# A two-helix minibinder on a fungal SET domain protein

The target was a SET domain-containing protein from Cordycipitaceae, a family of fungi; SET domains are best known for adding methyl groups to lysines. Every structure and outcome described here was computed, not measured, so whether any of these designs really binds is unknown.

Target sequence: MDPAAALPTPPTTPVKTPSPTTTTTTTKAFVIRPSSTGGMGAYATRALAHNDVILEETPLLVVAERSHLFAALARLSRKRQTKALKLHASDHFKPGTPWLEAVWDTNSFATGVSRETGLFPIAARFNHACEPRDNIHWAYDAARRRLRLWVGAEEGIAEGEELKICYGRTKTPELLYRWYGFRCACGACEGLSDQEVDSFSVKW

The binder was a minibinder of 81 residues. Each variant changed one or two residues of the template, meaning the best design so far, and its edits were carried forward only if it ranked higher.

Starting binder sequence: MLEKEMKELKKYFDKLKEADKKGDDKKYDKYQKKHAKVYAIIEKNPEVVDKFLKKFGLTDEDWVSMLDIVLNYERKQKRKQ

The predicted pose of the binder on its target:
Amino acid sequence: MDPAAALPTPPTTPVKTPSPTTTTTTTKAFVIRPSSTGGMGAYATRALAHNDVILEETPLLVVAERSHLFAALARLSRKRQTKALKLHASDHFKPGTPWLEAVWDTNSFATGVSRETGLFPIAARFNHACEPRDNIHWAYDAARRRLRLWVGAEEGIAEGEELKICYGRTKTPELLYRWYGFRCACGACEGLSDQEVDSFSVKW
Amino acid sequence: MLEKEMKELKKYFDKLKEADKKGDDKKYDKYQKKHAKVYAIIEKNPEVVDKFLKKFGLTDEDWVSMLDIVLNYERKQKRKQ
Repeated sequence: MDPAAALPTPPTTPVKTPSPTTTTTTTKAFVIRPSSTGGMGAYATRALAHNDVILEETPLLVVAERSHLFAALARLSRKRQTKALKLHASDHFKPGTPWLEAVWDTNSFATGVSRETGLFPIAARFNHACEPRDNIHWAYDAARRRLRLWVGAEEGIAEGEELKICYGRTKTPELLYRWYGFRCACGACEGLSDQEVDSFSVKW
Repeated sequence: MLEKEMKELKKYFDKLKEADKKGDDKKYDKYQKKHAKVYAIIEKNPEVVDKFLKKFGLTDEDWVSMLDIVLNYERKQKRKQ
């Protein structure tokens, strides 16, 4: 297994900026709360319309290459270092893998420029669904240094519905399991059987 | 203040680097545990952290490496059941 080949975020840029969305409500678009499957997830606090922008997040850290992680983190304040290092990381990395590398491989987003990736603590809390069940789409706007999340579902999103993004090129159930440590149950893919999981995970 | 602990943390960090270089996993695990205990004491006192790094000529990158070692240890403990 080659952890360096793991691209935890989708590289393809979808798109285009959606239509400008005017804020017409005092209610925040989503809340982060415990998921029924364990861990955290993002949930709509009100009905959301197609193309509503629900999050624009400035990166905590961006690196041109993975080999730059430790030096780049060290330039941040200690508060920000701790914030980055306290993010969840998959249990699927080899013993001895530096924690920062595990955190990065689990949570980083591609910016769309070469090998550049960034860490976005709020967006990292969004769980995965395979296309077409990813009701939230995302792209990085390099000119504005913002990760942008918006409603991709043409029918909109109901209050209380979980907001999910596609982790991109890692959307095969095997790749999701190997790199992110979860068995996808989104309903758009077949997931993994217990037998398949046993065959992948036991070799240390 | 916390002079003993600062000396211990530096010693354990050096021992960890040595054990890693030699591939001595048993020694690494021993010192990783000791390192985590002393790190927890020092990191609660930000002024002591600054003093520690200055005293031993350590960089902010060294401190990130120490934190990484601690969090990796905590991950190992969770994986044990």

## How the starting design sat on the target

Helices 3 and 4 of the binder lay against a mostly helical surface of the target, with a target loop along one side. At one end, the binder's Asp50 (helix 3) and Asp60 (helix 4) both formed salt bridges with the target's Arg78, and Asp60 also packed on Ala74. Next along helix 4, Glu61 lay against the target's Phe70, and Val64 sat among Phe70, Leu73, Ala74 and Gln81.

Further on, Leu67 and Leu71 packed on the target's Leu85, and Leu71 also reached Trp99. The binder's Asp68 packed on Phe70, Pro98 and Trp99, while its side chain hydrogen-bonded to the backbone of Trp99 and Leu100. Asn72 made a side-chain hydrogen bond to the backbone of Thr97, and Arg75 packed on Trp99.

## Helix 3 and the length of helix 4

The first variant carried Pro46 to Leu, on the binder's helix 3. Pro46 had made only a glancing contact with the target's Arg78. The variant ranked lower, and the template stayed as it was. The calculation did not settle on a reliable bound arrangement, so there were no new contacts to read, and the old one was too slight to explain the loss.

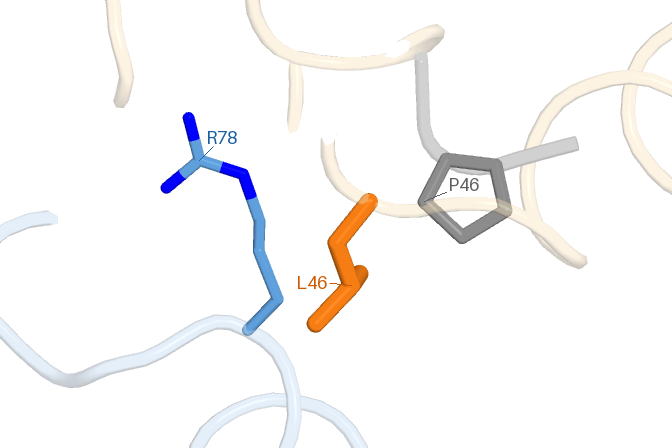
Pro46 to Leu beside the target's Arg78, with the old side chain in gray, the new one in orange and the target's residues in blue. Each close-up shows one of several predicted models, with close polar atoms joined by dashes; the discussion ignores those that don't recur across predictions.

The next variant combined Glu61 to Asp with Leu71 to Ile, both on helix 4. Glu61 had packed on the target's Phe70, and Leu71 on Leu85 and Trp99. The pair was predicted to bind more weakly, and neither edit was kept. The binder's placement was again uncertain. Asp is shorter than Glu and may have covered Phe70 less well, but the edits came together, so the loss could not be assigned to either.

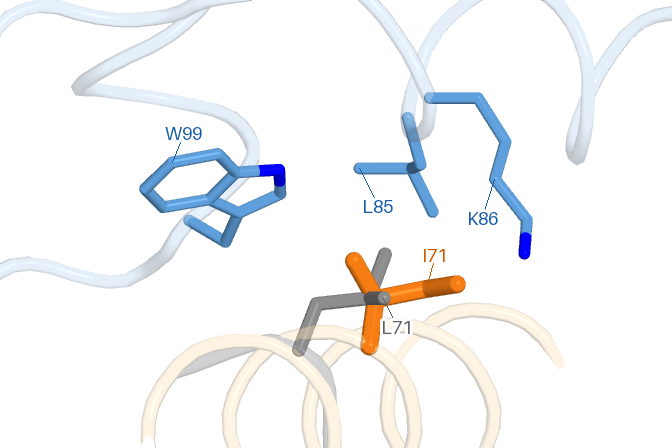
Leu71 to Ile, shown with the target's Leu85, Lys86 and Trp99.

Val64 to Leu came next, in the middle of helix 4, where Val64 had packed on the target's Phe70, Leu73, Ala74 and Gln81. This variant was disfavored by the calculation, and Val64 stayed in the template. Leu is slightly larger than Val, so this enclosed spot may have had little room to spare. With no dependable pose to inspect, that remained a guess.

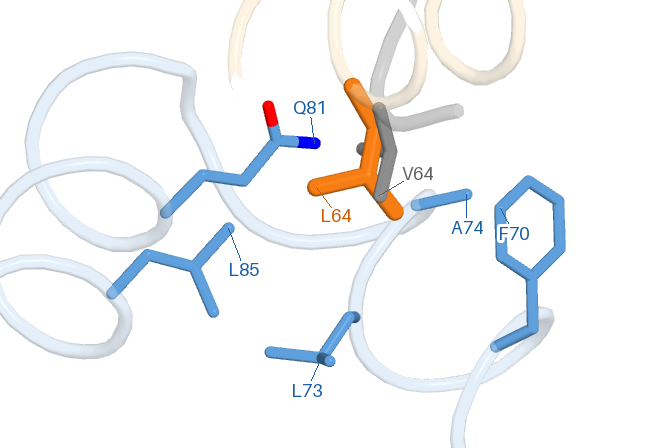
Val64 to Leu, shown with the target's Phe70, Leu73, Ala74, Gln81 and Leu85.

Another variant paired Ser65 to Asp with Arg79 to Gly on helix 4. Ser65 had grazed the target's Phe70, and Arg79 had grazed Asp91. Predicted binding was reduced, and the template did not change. No trustworthy pose emerged. Gly has no side chain, so it gave up any charge attraction to Asp91, while the new Asp put a charge near nonpolar Phe70; either could have contributed.

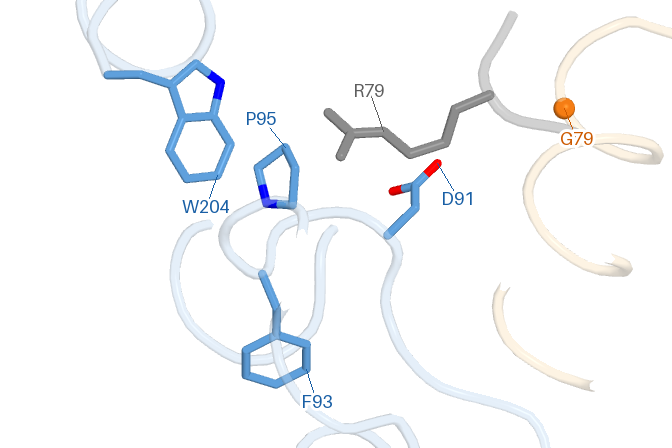
Arg79 to Gly, shown with the target's Asp91, Phe93, Pro95 and Trp204.

## Around the target's Arg78 and Leu85

Here Val49 to Gln, on helix 3, was joined to Leu71 to Ile, on helix 4. Val49 had barely met the target's Arg78, and Leu71 had packed on Leu85 and Trp99. Predicted binding was about unchanged, so the template was retained without these edits. Gln49 packed on Arg78 and hydrogen-bonded to it, while Ile71 touched Thr82 and Leu85 but no longer Trp99. Elsewhere, Asp50 and Asp60 lost their salt bridges with Arg78, and Asp60 its packing on Ala74. The polar contacts of Gln49 may have offset those lost charge pairs.

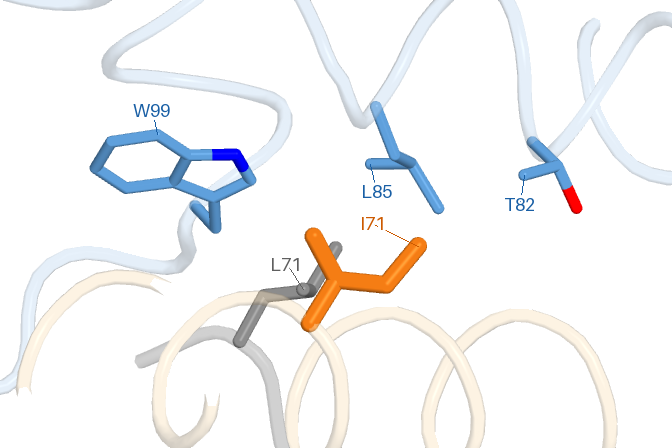
Leu71 to Ile, shown with the target's Thr82, Leu85 and Trp99.

Leu67 to Phe, on helix 4, replaced a side chain that had packed on the target's Leu85. The variant ranked level with the template, which was left alone. Phe67 still packed on Leu85 and added Thr82. One nonpolar side chain had replaced another, which probably explains why so little changed.

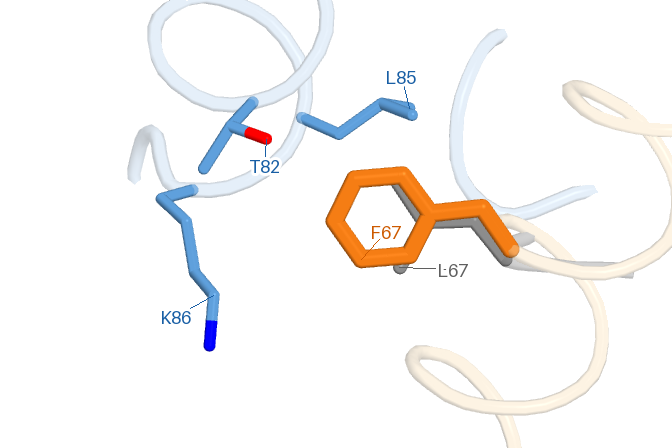
Leu67 to Phe, shown with the target's Thr82, Leu85 and Lys86.

The following variant made one edit, Asp50 to Ala, at the helix 3 residue that had formed a salt bridge with the target's Arg78. The calculation gave a predicted loss, and Asp50 was kept. No reliable arrangement was found. Ala has no charge to pair with Arg78, which is the likely reason. The variant with Gln49 had lost the same salt bridge at no predicted cost, but there Gln49 had formed its own hydrogen bond to Arg78.

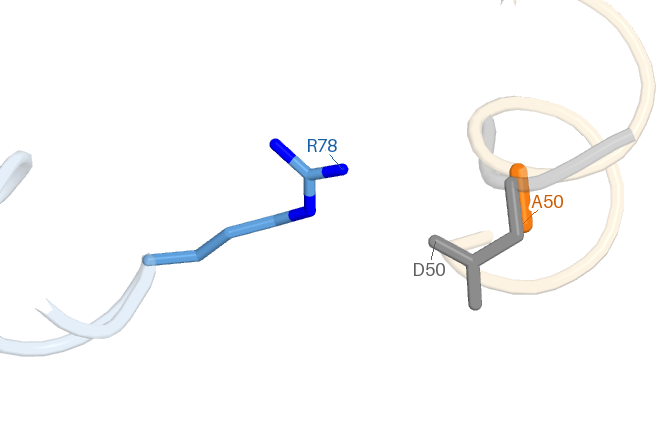
Asp50 to Ala, shown with the target's Arg78.

## From Arg78 to the Trp99 loop

Two helix 4 edits were then made together, Asp60 to Glu and Asp68 to Ser. Asp60 had packed on the target's Ala74 and paired with Arg78. Asp68 had packed on Phe70, Pro98 and Trp99, with side-chain hydrogen bonds to the backbone of Trp99 and Leu100. This variant was favored by the calculation, and both edits entered the template.

Glu60 kept its predecessor's contacts, also packed on Arg78 and gained a hydrogen bond to Gln81, probably because Glu is longer. Ser68 kept only the hydrogen bond to the backbone of Leu100. Nearby, the binder's Trp63 now packed on Arg78, Leu67 on Gln81 and Asn72 on Trp99. Which edit brought the gain could not be told.

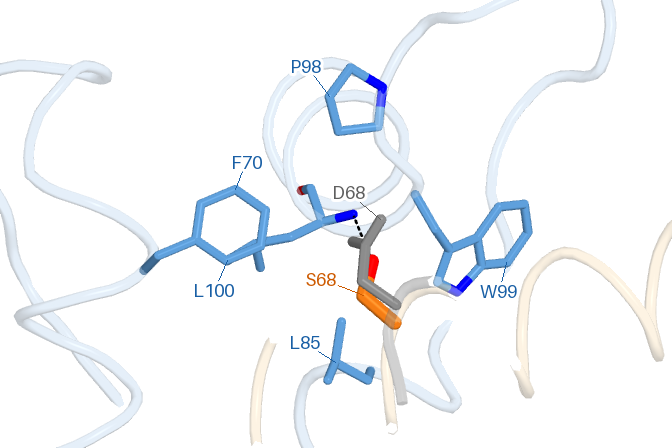
Asp68 to Ser, shown with the target's Phe70, Leu85, Pro98, Trp99 and Leu100.

On this new template, Leu71 packed on the target's Leu85 and Lys86, and the next edit was Leu71 to Met. The variant ranked higher, and Met71 was carried forward. Met71 packed on Lys86 and Trp99. Its longer, flexible and still nonpolar side chain probably suited the broad aromatic surface of Trp99.

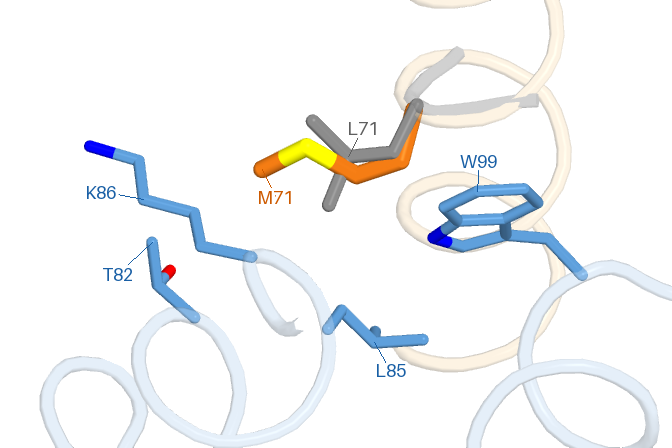
Leu71 to Met, shown with the target's Thr82, Leu85, Lys86 and Trp99.

Asn72 to Gln followed, one position along helix 4, where Asn72 had been packing on the target's Trp99. It was predicted to bind more tightly, and Gln72 joined the template. Gln72 still packed on Trp99, and its side chain also hydrogen-bonded to the backbone of Thr97. Gln carries the same polar group as Asn on a longer chain, which may have let it do both.

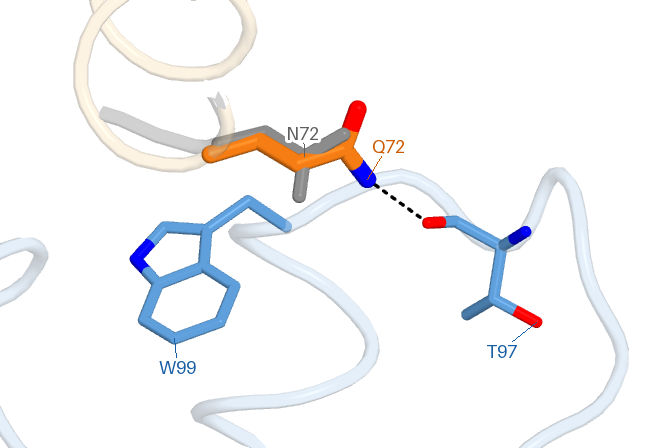
Asn72 to Gln, shown with the target's Thr97 and Trp99.

## Helix 3, the Lys86 edge and the end of helix 4

Pro46 to Leu was now tried on the current template, where Pro46 still only brushed the target's Arg78. This variant ranked far lower, and Pro46 remained. Leu46 touched Arg78 just as lightly, so the contacts did not explain so large a predicted loss.

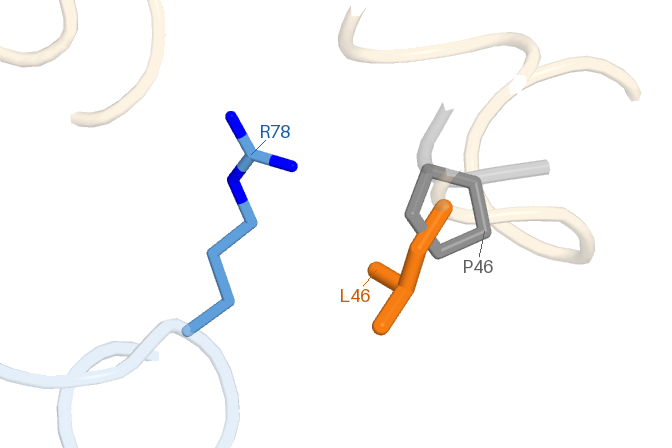
Pro46 to Leu, shown with the target's Arg78.

Met71 to His changed a helix 4 residue that by now packed on the target's Leu85, Lys86 and Trp99. Predicted binding was reduced, and Met71 was retained. His71 packed on the same three residues, so loss of contact was not the cause. Its greater polarity was probably a poorer match for a site where much of the contact was nonpolar.

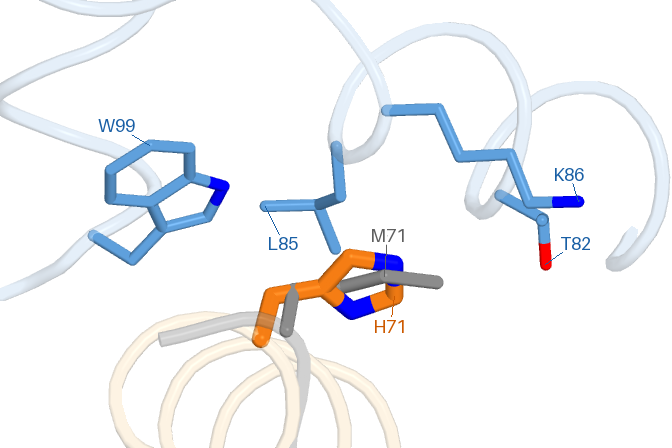
Met71 to His, shown with the target's Thr82, Leu85, Lys86 and Trp99.

Lys78 to Arg lay near the end of the binder's helix 4, at a residue with no lasting contact to the target. The calculation saw no meaningful difference, and the edit was not carried forward. The new Arg made no lasting contact either, although the binder's Arg75 gained a salt bridge with the target's Asp91. Swapping one positive charge for another at an idle position fits so small an effect.

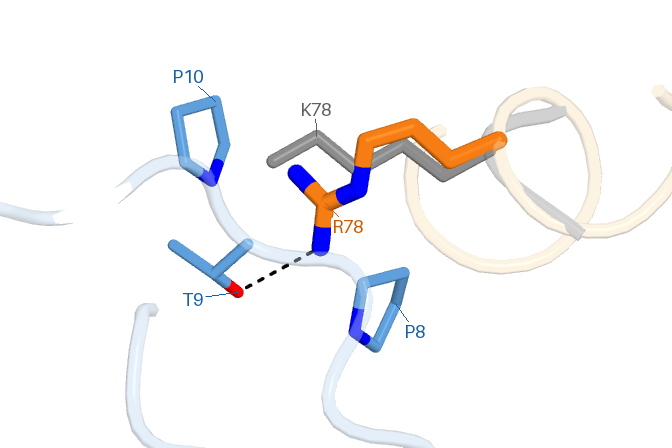
Lys78 to Arg, with the old binder laid onto the new pose, shown with the target's Pro8, Thr9 and Pro10.

## The Trp99–Leu100 backbone, the Phe70 patch and helix 3

Ser68 to Glu altered a helix 4 residue whose side chain was hydrogen-bonding to the backbone of the target's Trp99 and Leu100. The result was a large predicted loss, and Ser68 stayed. Glu68 merely skimmed Leu85, Trp99 and Leu100. Glu61 also stopped packing on Ala71, and Gln72 lost its hydrogen bond to the backbone of Thr97. A larger, charged side chain was probably a poor fit beside Leu85 and Trp99.

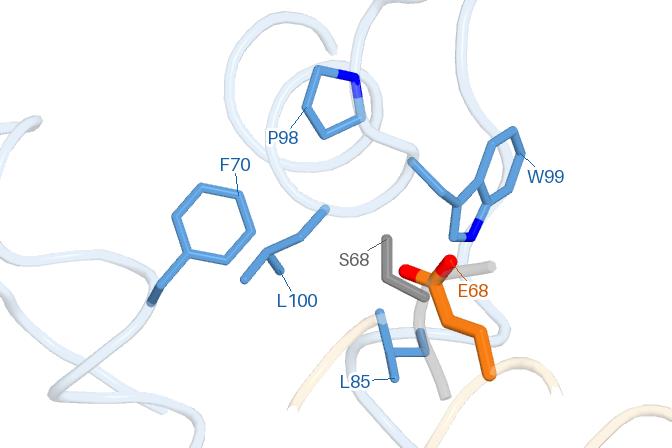
Ser68 to Glu, shown with the target's Phe70, Leu85, Pro98, Trp99 and Leu100.

The same Ser68 to Glu edit was then combined with Lys78 to Arg, starting from the same contacts: Ser68 bonded to the backbone of Trp99 and Leu100, and Lys78 idle. The pair was strongly disfavored, and neither edit was kept. This time Glu68 packed on Leu85 and Trp99 and hydrogen-bonded to the backbone of Leu100, Glu61 gained packing on Ala74, and the new Arg stayed idle. Because Lys78 to Arg had changed little alone, Glu68 was the likelier source of the loss, even with these better contacts.

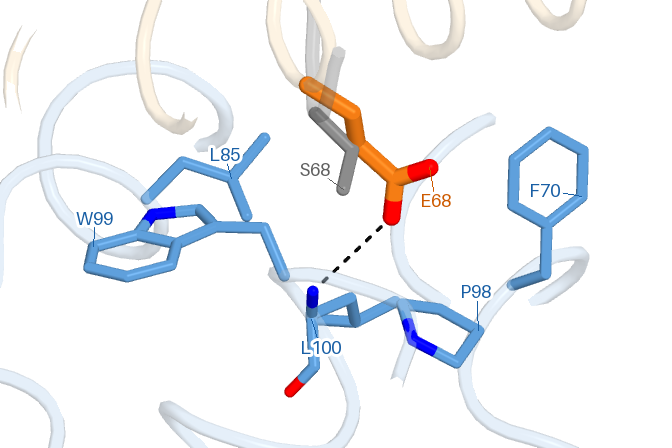
Ser68 to Glu in the variant that also carried Lys78 to Arg, shown with the target's Phe70, Leu85, Pro98, Trp99 and Leu100.

Glu61 to Asn was tested at the helix 4 position that packed on the target's Phe70 and Ala71. The variant ranked far lower, leaving Glu61 in place. Asn61 only grazed Phe70, Ala71 and Ala74, probably because its side chain is shorter. A new salt bridge between the binder's Arg75 and Asp91 did not make up for it.

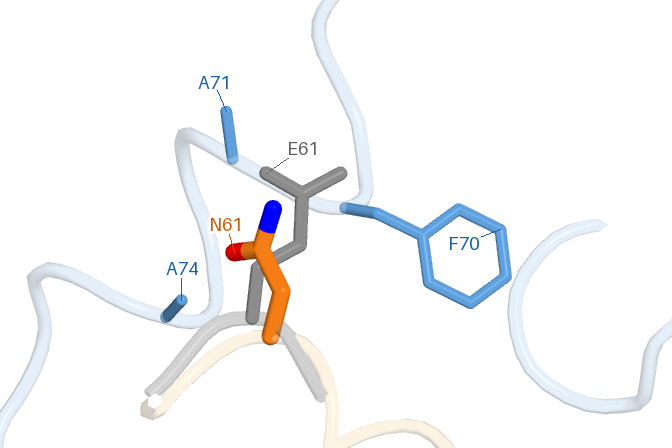
Glu61 to Asn, shown with the target's Phe70, Ala71 and Ala74.

Another variant joined Leu67 to Met with Ser68 to Glu. Leu67 had packed on the target's Gln81 and Leu85, and Ser68 had held the backbone of Trp99 and Leu100. It was predicted to bind much more weakly, and the template stood. No dependable pose was found. Glu68 had brought a large predicted loss by itself and could account for this one, so the effect of Met67 remained unknown.

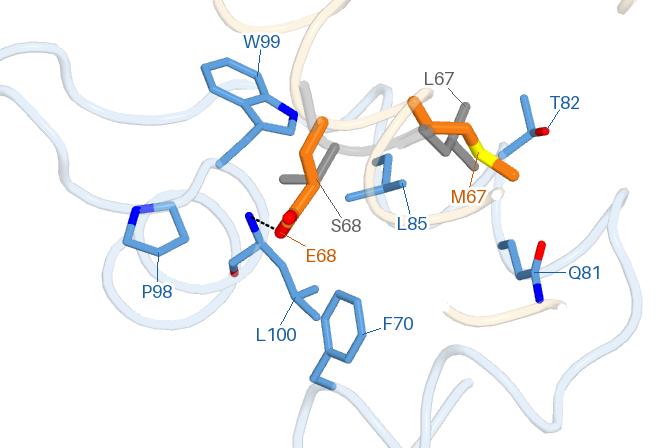
Ser68 to Glu and Leu67 to Met, shown with the target's Phe70, Gln81, Thr82, Leu85, Pro98, Trp99 and Leu100.

Leu53 to Phe returned to helix 3, where Leu53 had only a faint contact with the target's Arg78. Predicted binding fell sharply, and Leu53 was kept. Phe53 touched Arg78 no more firmly, while Val49 lost its packing on Arg78 and Asp50 its salt bridge. The bulkier ring may have disturbed these neighbors.

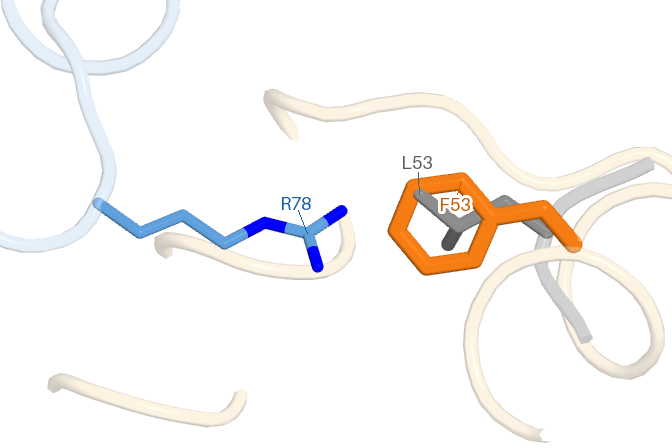
Leu53 to Phe, shown with the target's Arg78.

## The final interface

The best design overall was the template reached with Asn72 to Gln. It differed from the start by four edits: Asp60 to Glu, Asp68 to Ser, Leu71 to Met and Asn72 to Gln. It ranked far higher than the starting design, and its modelled interface was a confident one.

Final binder sequence: MLEKEMKELKKYFDKLKEADKKGDDKKYDKYQKKHAKVYAIIEKNPEVVDKFLKKFGLTEEDWVSMLSIVMQYERKQKRKQ

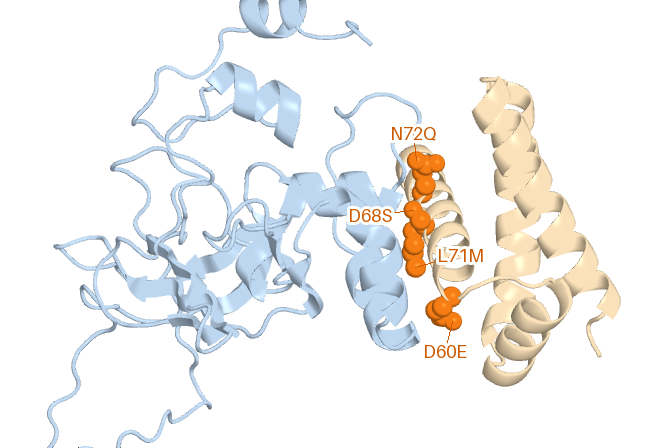
The whole final complex, with the target in pale blue, the binder in pale orange and the side chains that differ from the start as orange spheres.

## What this target wants from a binder

Around the target's Arg78, the predictions favored negative charge: Asp50 and Glu60 both formed salt bridges with it. Removing the charge at position 50 was disfavored, although a polar Gln at position 49 may partly stand in. The benefit of Glu60 was never separated from that of Ser68. Helix 3 was best left alone at Pro46 and Leu53, even though both barely touched the target.

Over Phe70 and Ala71, the predictions favored a side chain as long as Glu at position 61. Asn ranked far lower, and Asp ranked lower in a variant that carried a second edit. Val suited position 64, where the one larger side chain tried was disfavored. Position 67 called for a nonpolar residue facing Leu85, with Leu and Phe about equal.

Beside Trp99 and Leu100, position 68 favored small, polar Ser, which bonded to the target's backbone. Glu there was strongly disfavored in every variant that carried it, even when it made good contacts. Position 71 favored long, nonpolar Met over Leu and His, while Ile was tried only alongside other edits. Position 72 favored Gln, which packed on Trp99 and reached the backbone of Thr97.

At the end of helix 4, Arg75 and Arg79 met the target's His88, Ala89, Asp91 and Trp99 in the final design. Arg75 was never varied, and Arg79 was lost only alongside another edit, so their value is less certain. An extra salt bridge to Asp91 did not by itself bring a higher rank. Overall, the predictions favored acids facing Arg78, nonpolar side chains over Leu85 and Trp99, and small or amide side chains along the Thr97 to Leu100 backbone, with no bulky charge at position 68.